Designing a nanobody against a DUF6876 protein

How does a binder grip a surface where oily and charged groups lie side by side? This site on a DUF6876 domain-containing protein from Weeksellaceae mixes aromatic and aliphatic side chains with acids. Covering the former releases water favorably, while burying the latter is costly unless they find polar partners. Every structure and binding outcome here is computed, and none is measured.

The target: MRITDGVKAVADEEKCYWFLDAIVSYQFEEKFKNQEFQVWKIQRIEETKFKLSATNGNKKILVTQDIEYSDFFFSEFTIWKEGGVLLLPSEH

The starting nanobody, numbered sequentially along its chain: EVQLVESGGGLVQTGDSLRLSCAASGSGVRITNMAWFRQAPGKQRELVARVILVNGTSYADFAKVRFTISRDTAKQTVYLQMSSLRPEDTAVYYCAVVLPAEYYWGQGTQVTVSS

This is the structural model for those sequences.
Amino acid sequence: MRITDGVKAVADEEKCYWFLDAIVSYQFEEKFKNQEFQVWKIQRIEETKFKLSATNGNKKILVTQDIEYSDFFFSEFTIWKEGGVLLLPSEH
Amino acid sequence: EVQLVESGGGLVQTGDSLRLSCAASGSGVRITNMAWFRQAPGKQRELVARVILVNGTSYADFAKVRFTISRDTAKQTVYLQMSSLRPEDTAVYYCAVVLPAEYYWGQGTQVTVSS
Repeated sequence: MRITDGVKAVADEEKCYWFLDAIVSYQFEEKFKNQEFQVWKIQRIEETKFKLSATNGNKKILVTQDIEYSDFFFSEFTIWKEGGVLLLPSEH
Repeated sequence: EVQLVESGGGLVQTGDSLRLSCAASGSGVRITNMAWFRQAPGKQRELVARVILVNGTSYADFAKVRFTISRDTAKQTVYLQMSSLRPEDTAVYYCAVVLPAEYYWGQGTQVTVSS
């Protein structure tokens, strides 16, 4: 699996490699193996608490995970997985 | 140039416990990209447990009750505490560092559970 320069740049600047690590590690689960398009999000729900989620882009929720603490600066960040590539939506 | 050193496997009886350990080093290693997998004879390698965040973990369904992953972030080391072992847990257990481009695997440590 490859990540784009844009994804790498955000991960470096915002120190959010844990989000990439989570996306990659979930790909081993059966329900992800045939999902060629995935929308991954982290969304702030409180000051330092977030929700990580993935969908197939057609309302099918693949996973949700509560994140007890992150110092991520923004309120939301989205990464798409399209085939073997992690990319920003703006790079599509 | 990722290096993984696994230990703790062995032959045990049904109901016993084992603790596996894996120390990792090298470029790109983060505690959040370390995981345990296993491969039984004739089966595909499957996820057992992974670290998700500083304080988060995730388990395969078969491992949720009986296995615990833990970490020592200062040493870049993960542990797998296995309890109430069953013959179906017999497998080679692998430590992994999971990167987008490539997965790095340890040599594996054999766990054999006799009835």

Initially, the binder's CDR1 lies against target Y17, W18 and D21. CDR2 reaches target W18, S25, Y26, E29 and I67, while CDR3 meets target M1, I3, V24 and F28. Each trial edits the best design so far and is compared with it.

Q: Does P100→R, in CDR3, give tighter or looser predicted binding?

A: Far tighter, and it is kept. Proline packs on target I3 and V24 and shares a backbone hydrogen bond with target M1. Arginine instead lies against target Y17 and bonds through its backbone to target D21, as binder R30 leaves both. Proline lacks a backbone NH, so gaining one may matter as much as gaining charge.

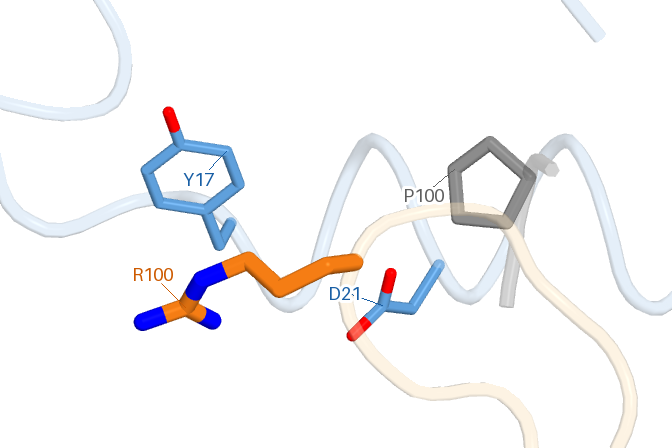
P100→R near target Y17 and D21, with the old side chain gray, the new one orange and target residues blue. In every panel, a dashed line is a polar contact in that particular model; only those that persist from model to model count as bonds in the text.

Q: Would T32→V in CDR1, N55→M in CDR2 and Y103→F in CDR3 help or hurt?

A: They are predicted to hurt badly and are dropped. Beforehand, T32 touches target W18, N55 touches target E68, and Y103 covers target V24, S25 and F28, hydrogen bonding to the S25 backbone. Each edit removes a polar group, but the model finds no reliable placement for the variant, leaving the cause unclear.

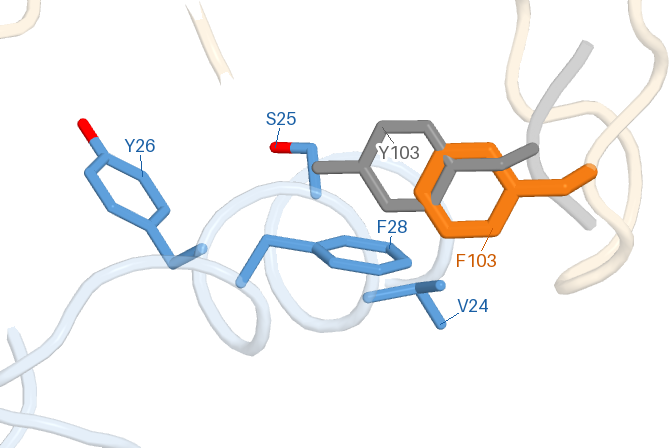
Y103→F with target V24, S25, Y26 and F28.

Q: What is the verdict on R50→Y, in CDR2?

A: Unfavorable: predicted binding weakens, so arginine stays. Tyrosine still packs on target Y26 and hydrogen bonds to target E29, but loses the salt bridge to that acid and the bond to the target's S25 backbone. The binder shifts too. A neutral ring seems a poor substitute here.

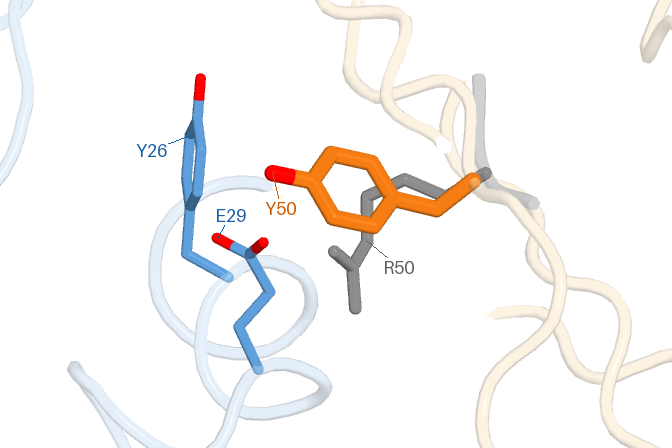
R50→Y with target Y26 and E29.

Q: Is binding better after R50→Q, I52→T and N55→Y, all in CDR2?

A: It is predicted to be about the same, and the set is not adopted. In a shifted pose, Q50 keeps the bond to the target's S25 backbone but loses the salt bridge. T52 gives up isoleucine's packing on target W18, A22, Y26 and I67. Y55 leaves target E68 and hydrogen bonds to target E29 and the S25 and Y26 backbone, perhaps offsetting those losses.

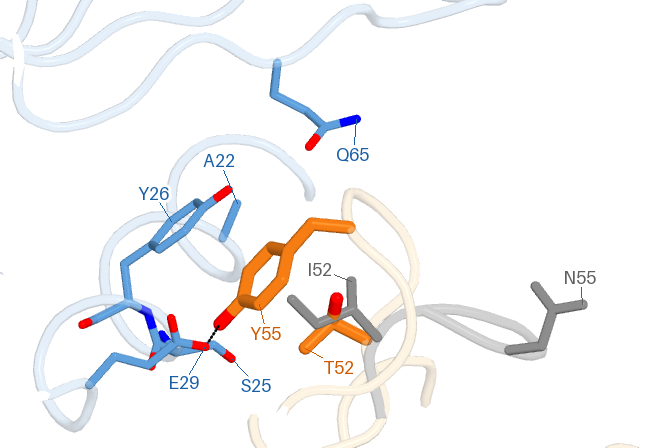
N55→Y and I52→T with target A22, S25, Y26, E29 and Q65.

Q: Would A101→L, in CDR3, make a stronger or weaker binder?

A: Stronger, by prediction, and it carries forward. Leucine keeps alanine's contact with target I3 and its backbone bond to target D21, and also reaches target L20 and V24. It probably fills a hydrophobic patch that a methyl group only partly covers.

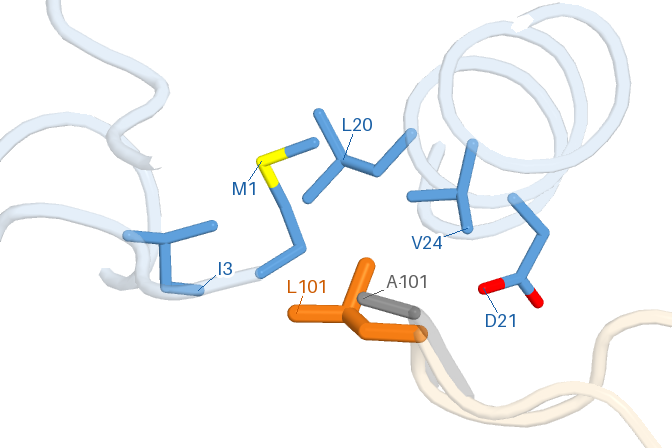
A101→L with target M1, I3, L20, D21 and V24.

Q: Do T32→I, G56→R in CDR2, and R100→D tighten or loosen binding?

A: They loosen it greatly in the model and are discarded. The pose shifts, and I32 no longer holds target W18. R56 forms a salt bridge with target E29 but approaches positive target K31. D100 keeps its backbone bond while placing an acid beside target D21. Repulsion is plausible, though no single edit can be blamed.

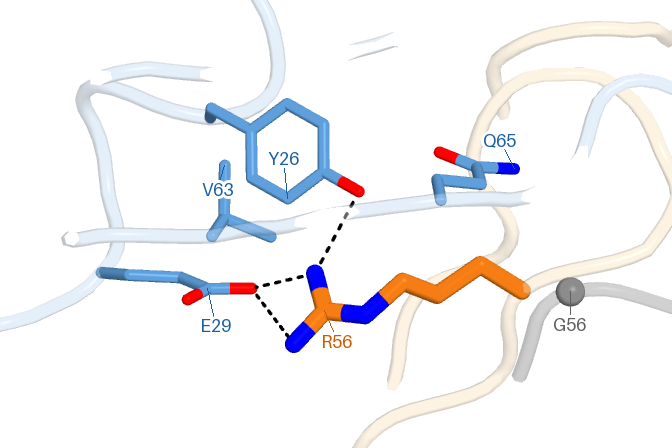
G56→R with target Y26, E29, V63 and Q65.

Q: Does G56→S help or hurt?

A: It is predicted to help, and serine stays. Glycine offers a backbone bond to target Q65, whereas serine packs on target I67 and hydrogen bonds to the target's E68 backbone. A small polar side chain appears to suit this strand edge, and may also steady the loop.

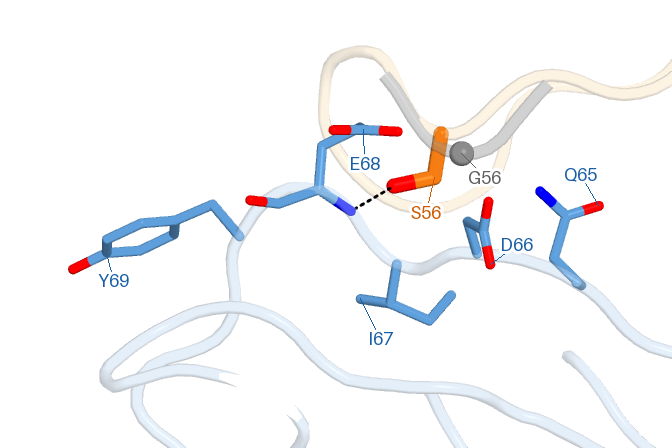
G56→S with target Q65, D66, I67, E68 and Y69.

Q: What is the verdict on V98→I, in CDR3?

A: Indifferent: predicted binding hardly moves, so valine remains. Both residues pack on target D21, V24 and S25, and the extra carbon finds no new partner. Binder N33 gains contacts along the helix without evident benefit.

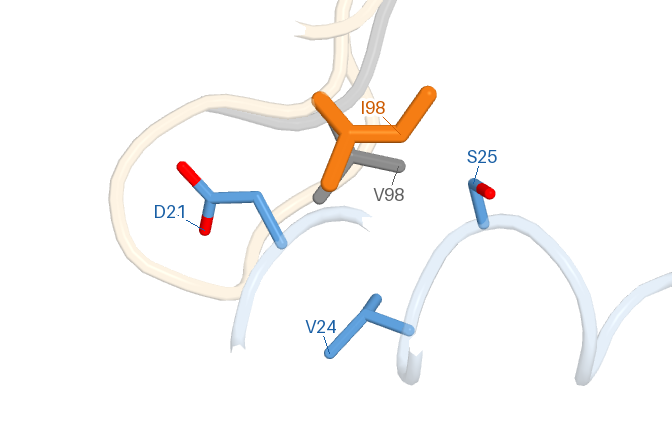
V98→I with target D21, V24 and S25.

Q: Is binding better after V54→E and S58→D in CDR2, together with Y103→A?

A: Yes, the prediction improves, and all three are kept. Position 54 has no lasting target contact either way. D58 loses serine's hydrogen bond to target Q65 and sits near the like charge of target E29. A103 retains target F28 but gives up target V24 and S25. These contacts do not explain the gain, and no edit can claim it alone.

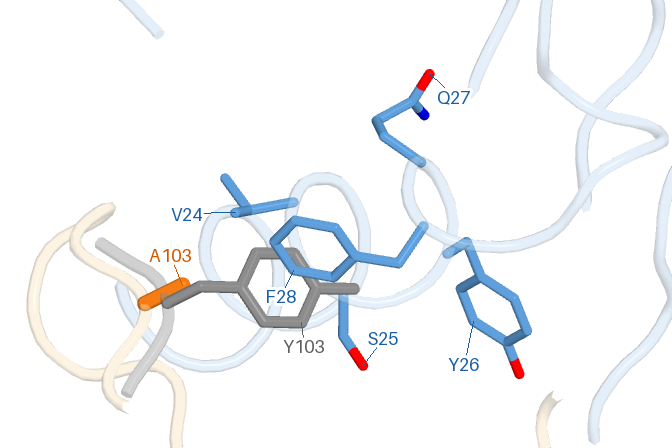
Y103→A with target V24, S25, Y26, Q27 and F28.

Q: Would R50→S, D58→M and L101→E make a stronger or weaker binder?

A: A much weaker one in the model, so they are set aside. M58 replaces a like charge with packing on target E29, but S50 loses arginine's salt bridge and its bonds to target S25. E101 puts a carboxylate among target I3, L20 and V24, close to acidic target D21, and the pose shifts. Either the lost pairing or the misplaced charge could be costly.

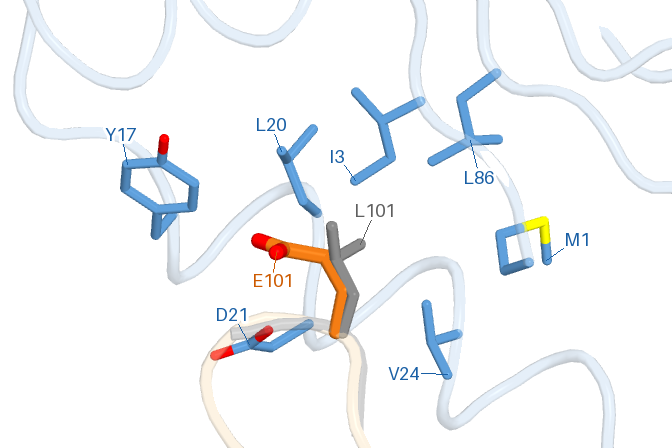
L101→E with target M1, I3, Y17, L20, D21, V24 and L86.

Q: Does I52→T, on its own, give tighter or looser predicted binding?

A: Looser, so isoleucine stays. Threonine still touches target W18 and I67 and adds a hydrogen bond to target Q65, but loses target Y26. Hydrophobic bulk seems worth more here, which suggests that the accompanying edits masked this cost earlier.

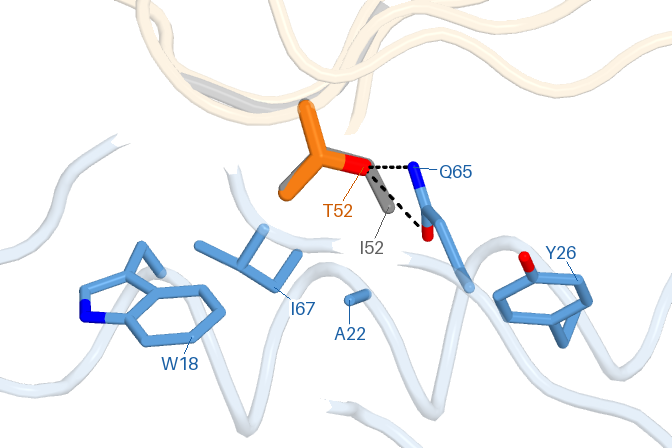
I52→T with target W18, A22, Y26, Q65 and I67.

Q: Would T32→L, with L53→S and T57→I in CDR2, help or hurt?

A: They are expected to hurt and are not kept. Positions 32 and 53 still touch target W18, and position 57 keeps its backbone bond to target Q65. S53 adds a bond to the target's Y69 backbone, while binder N55 leaves target E68. Serine may cover the tryptophan less well than leucine, but its effect is not isolated.

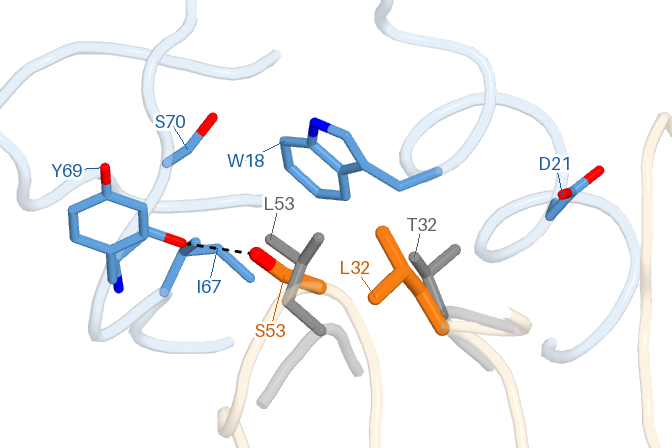
L53→S and T32→L with target W18, D21, I67, Y69 and S70.

Q: What is the verdict on L99→M, in CDR3?

A: No real change is predicted, and leucine remains. Both side chains only graze target D21, so methionine's flexibility has little to act on.

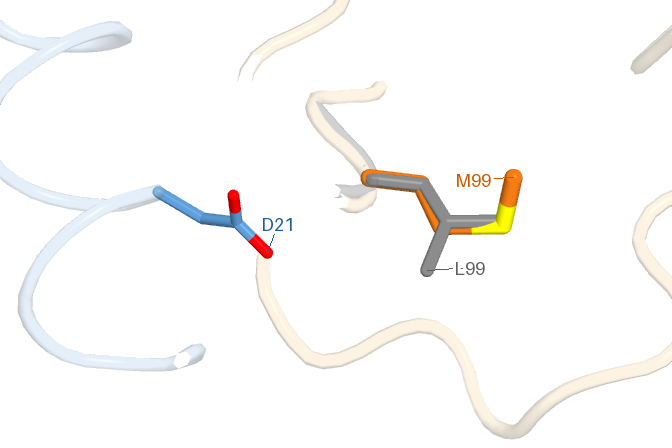
L99→M with target D21.

Q: Is binding better after L99→F?

A: Predicted binding is essentially unchanged, so leucine again stays. The ring also just brushes target D21, suggesting that this side chain contributes little to the interface.

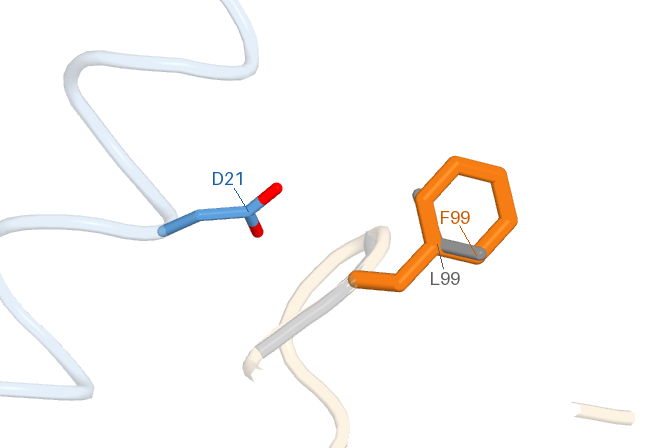
L99→F with target D21.

Q: Would N33→V, in CDR1, make a stronger or weaker binder?

A: Neither: the prediction is comparable, and asparagine is retained. Valine keeps contact with target D21 and adds target A22, while binder positions 33 and 50 both lose their hydrogen bonds to target S25. Added packing may balance the lost bonds.

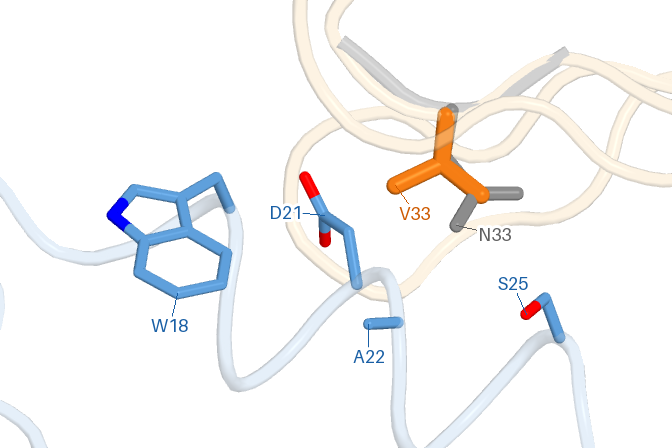
N33→V with target W18, D21, A22 and S25.

Q: Do S56→Y, L99→G and L101→R tighten or loosen binding?

A: Predicted binding is far looser, and the edits are dropped. The binder docks differently. Y56 leaves target I67 and E68 for target I3, D5 and K8, G99 skims the region around target K15, and R101 abandons leucine's hydrophobic patch. Bulk at 56, flexibility at 99 or charge at 101 could each upset the original fit.

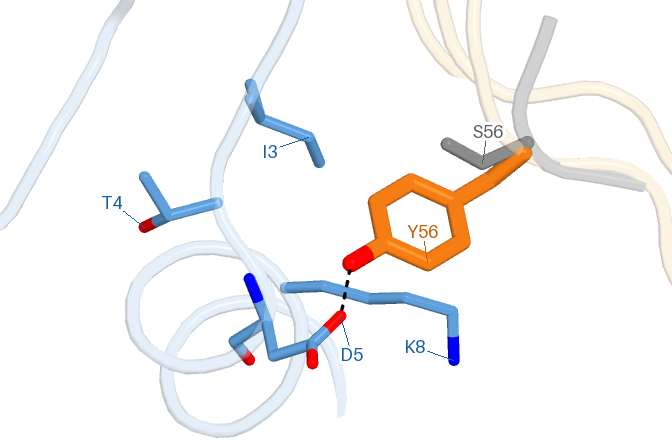
S56→Y with target I3, T4, D5 and K8.

Q: Does L53→F help or hurt?

A: It hurts in the prediction, so leucine stays. Phenylalanine keeps target W18 and reaches target S70, but binder I52 loses target I67 and binder N55 loses target E68. The larger ring may push its neighbors out of place.

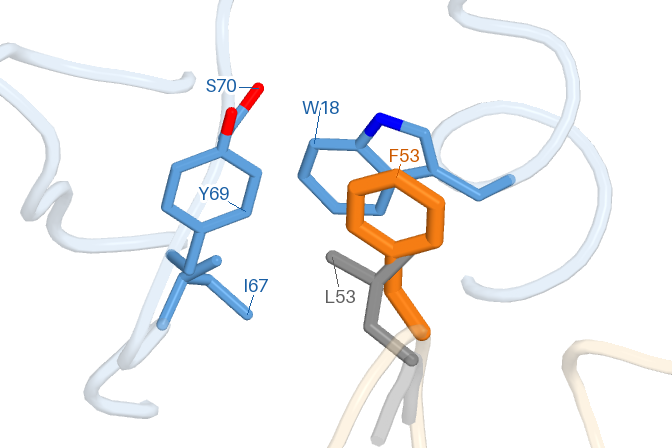
L53→F with target W18, I67, Y69 and S70.

The best design overall carries V54→E, G56→S, S58→D, P100→R, A101→L and Y103→A. It has a confidently modelled interface and is predicted to bind far better than the start.

Its sequence: EVQLVESGGGLVQTGDSLRLSCAASGSGVRITNMAWFRQAPGKQRELVARVILENSTDYADFAKVRFTISRDTAKQTVYLQMSSLRPEDTAVYYCAVVLRLEAYWGQGTQVTVSS

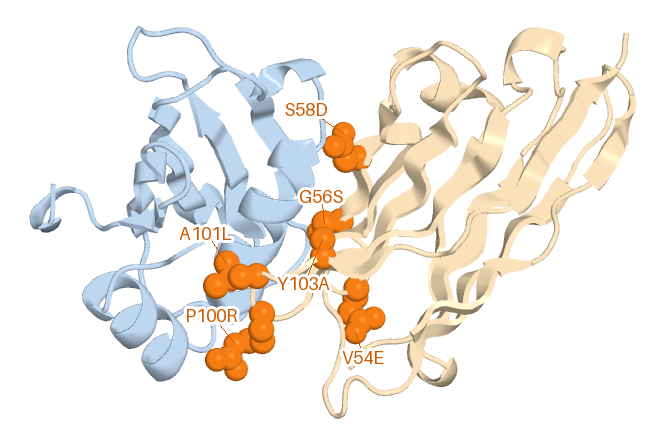
The final complex, with the target pale blue, the binder pale orange and side chains that differ from the start as orange spheres.

What does this target want from a binder? In CDR3, the predictions favor arginine over proline at 100 and leucine at 101, with both backbones bonding to target D21 and the leucine covering target I3, L20 and V24. In CDR2, they favor aliphatic I52 and L53 against target W18, small polar S56 beside target I67 and E68, and R50 pairing with target E29, although a rearranged loop can do comparably without that salt bridge. Binder F37, A103 and W105 cover target F28. Positions 33, 98 and 99 tolerate the hydrophobic swaps tried, without gain.

The predictions argue against tyrosine at 50, threonine alone at 52 and phenylalanine at 53. Acids near target D21, charge at 101, large side chains at 56 and hydrophobic replacements for T32 also deserve caution, though each appears only alongside other edits.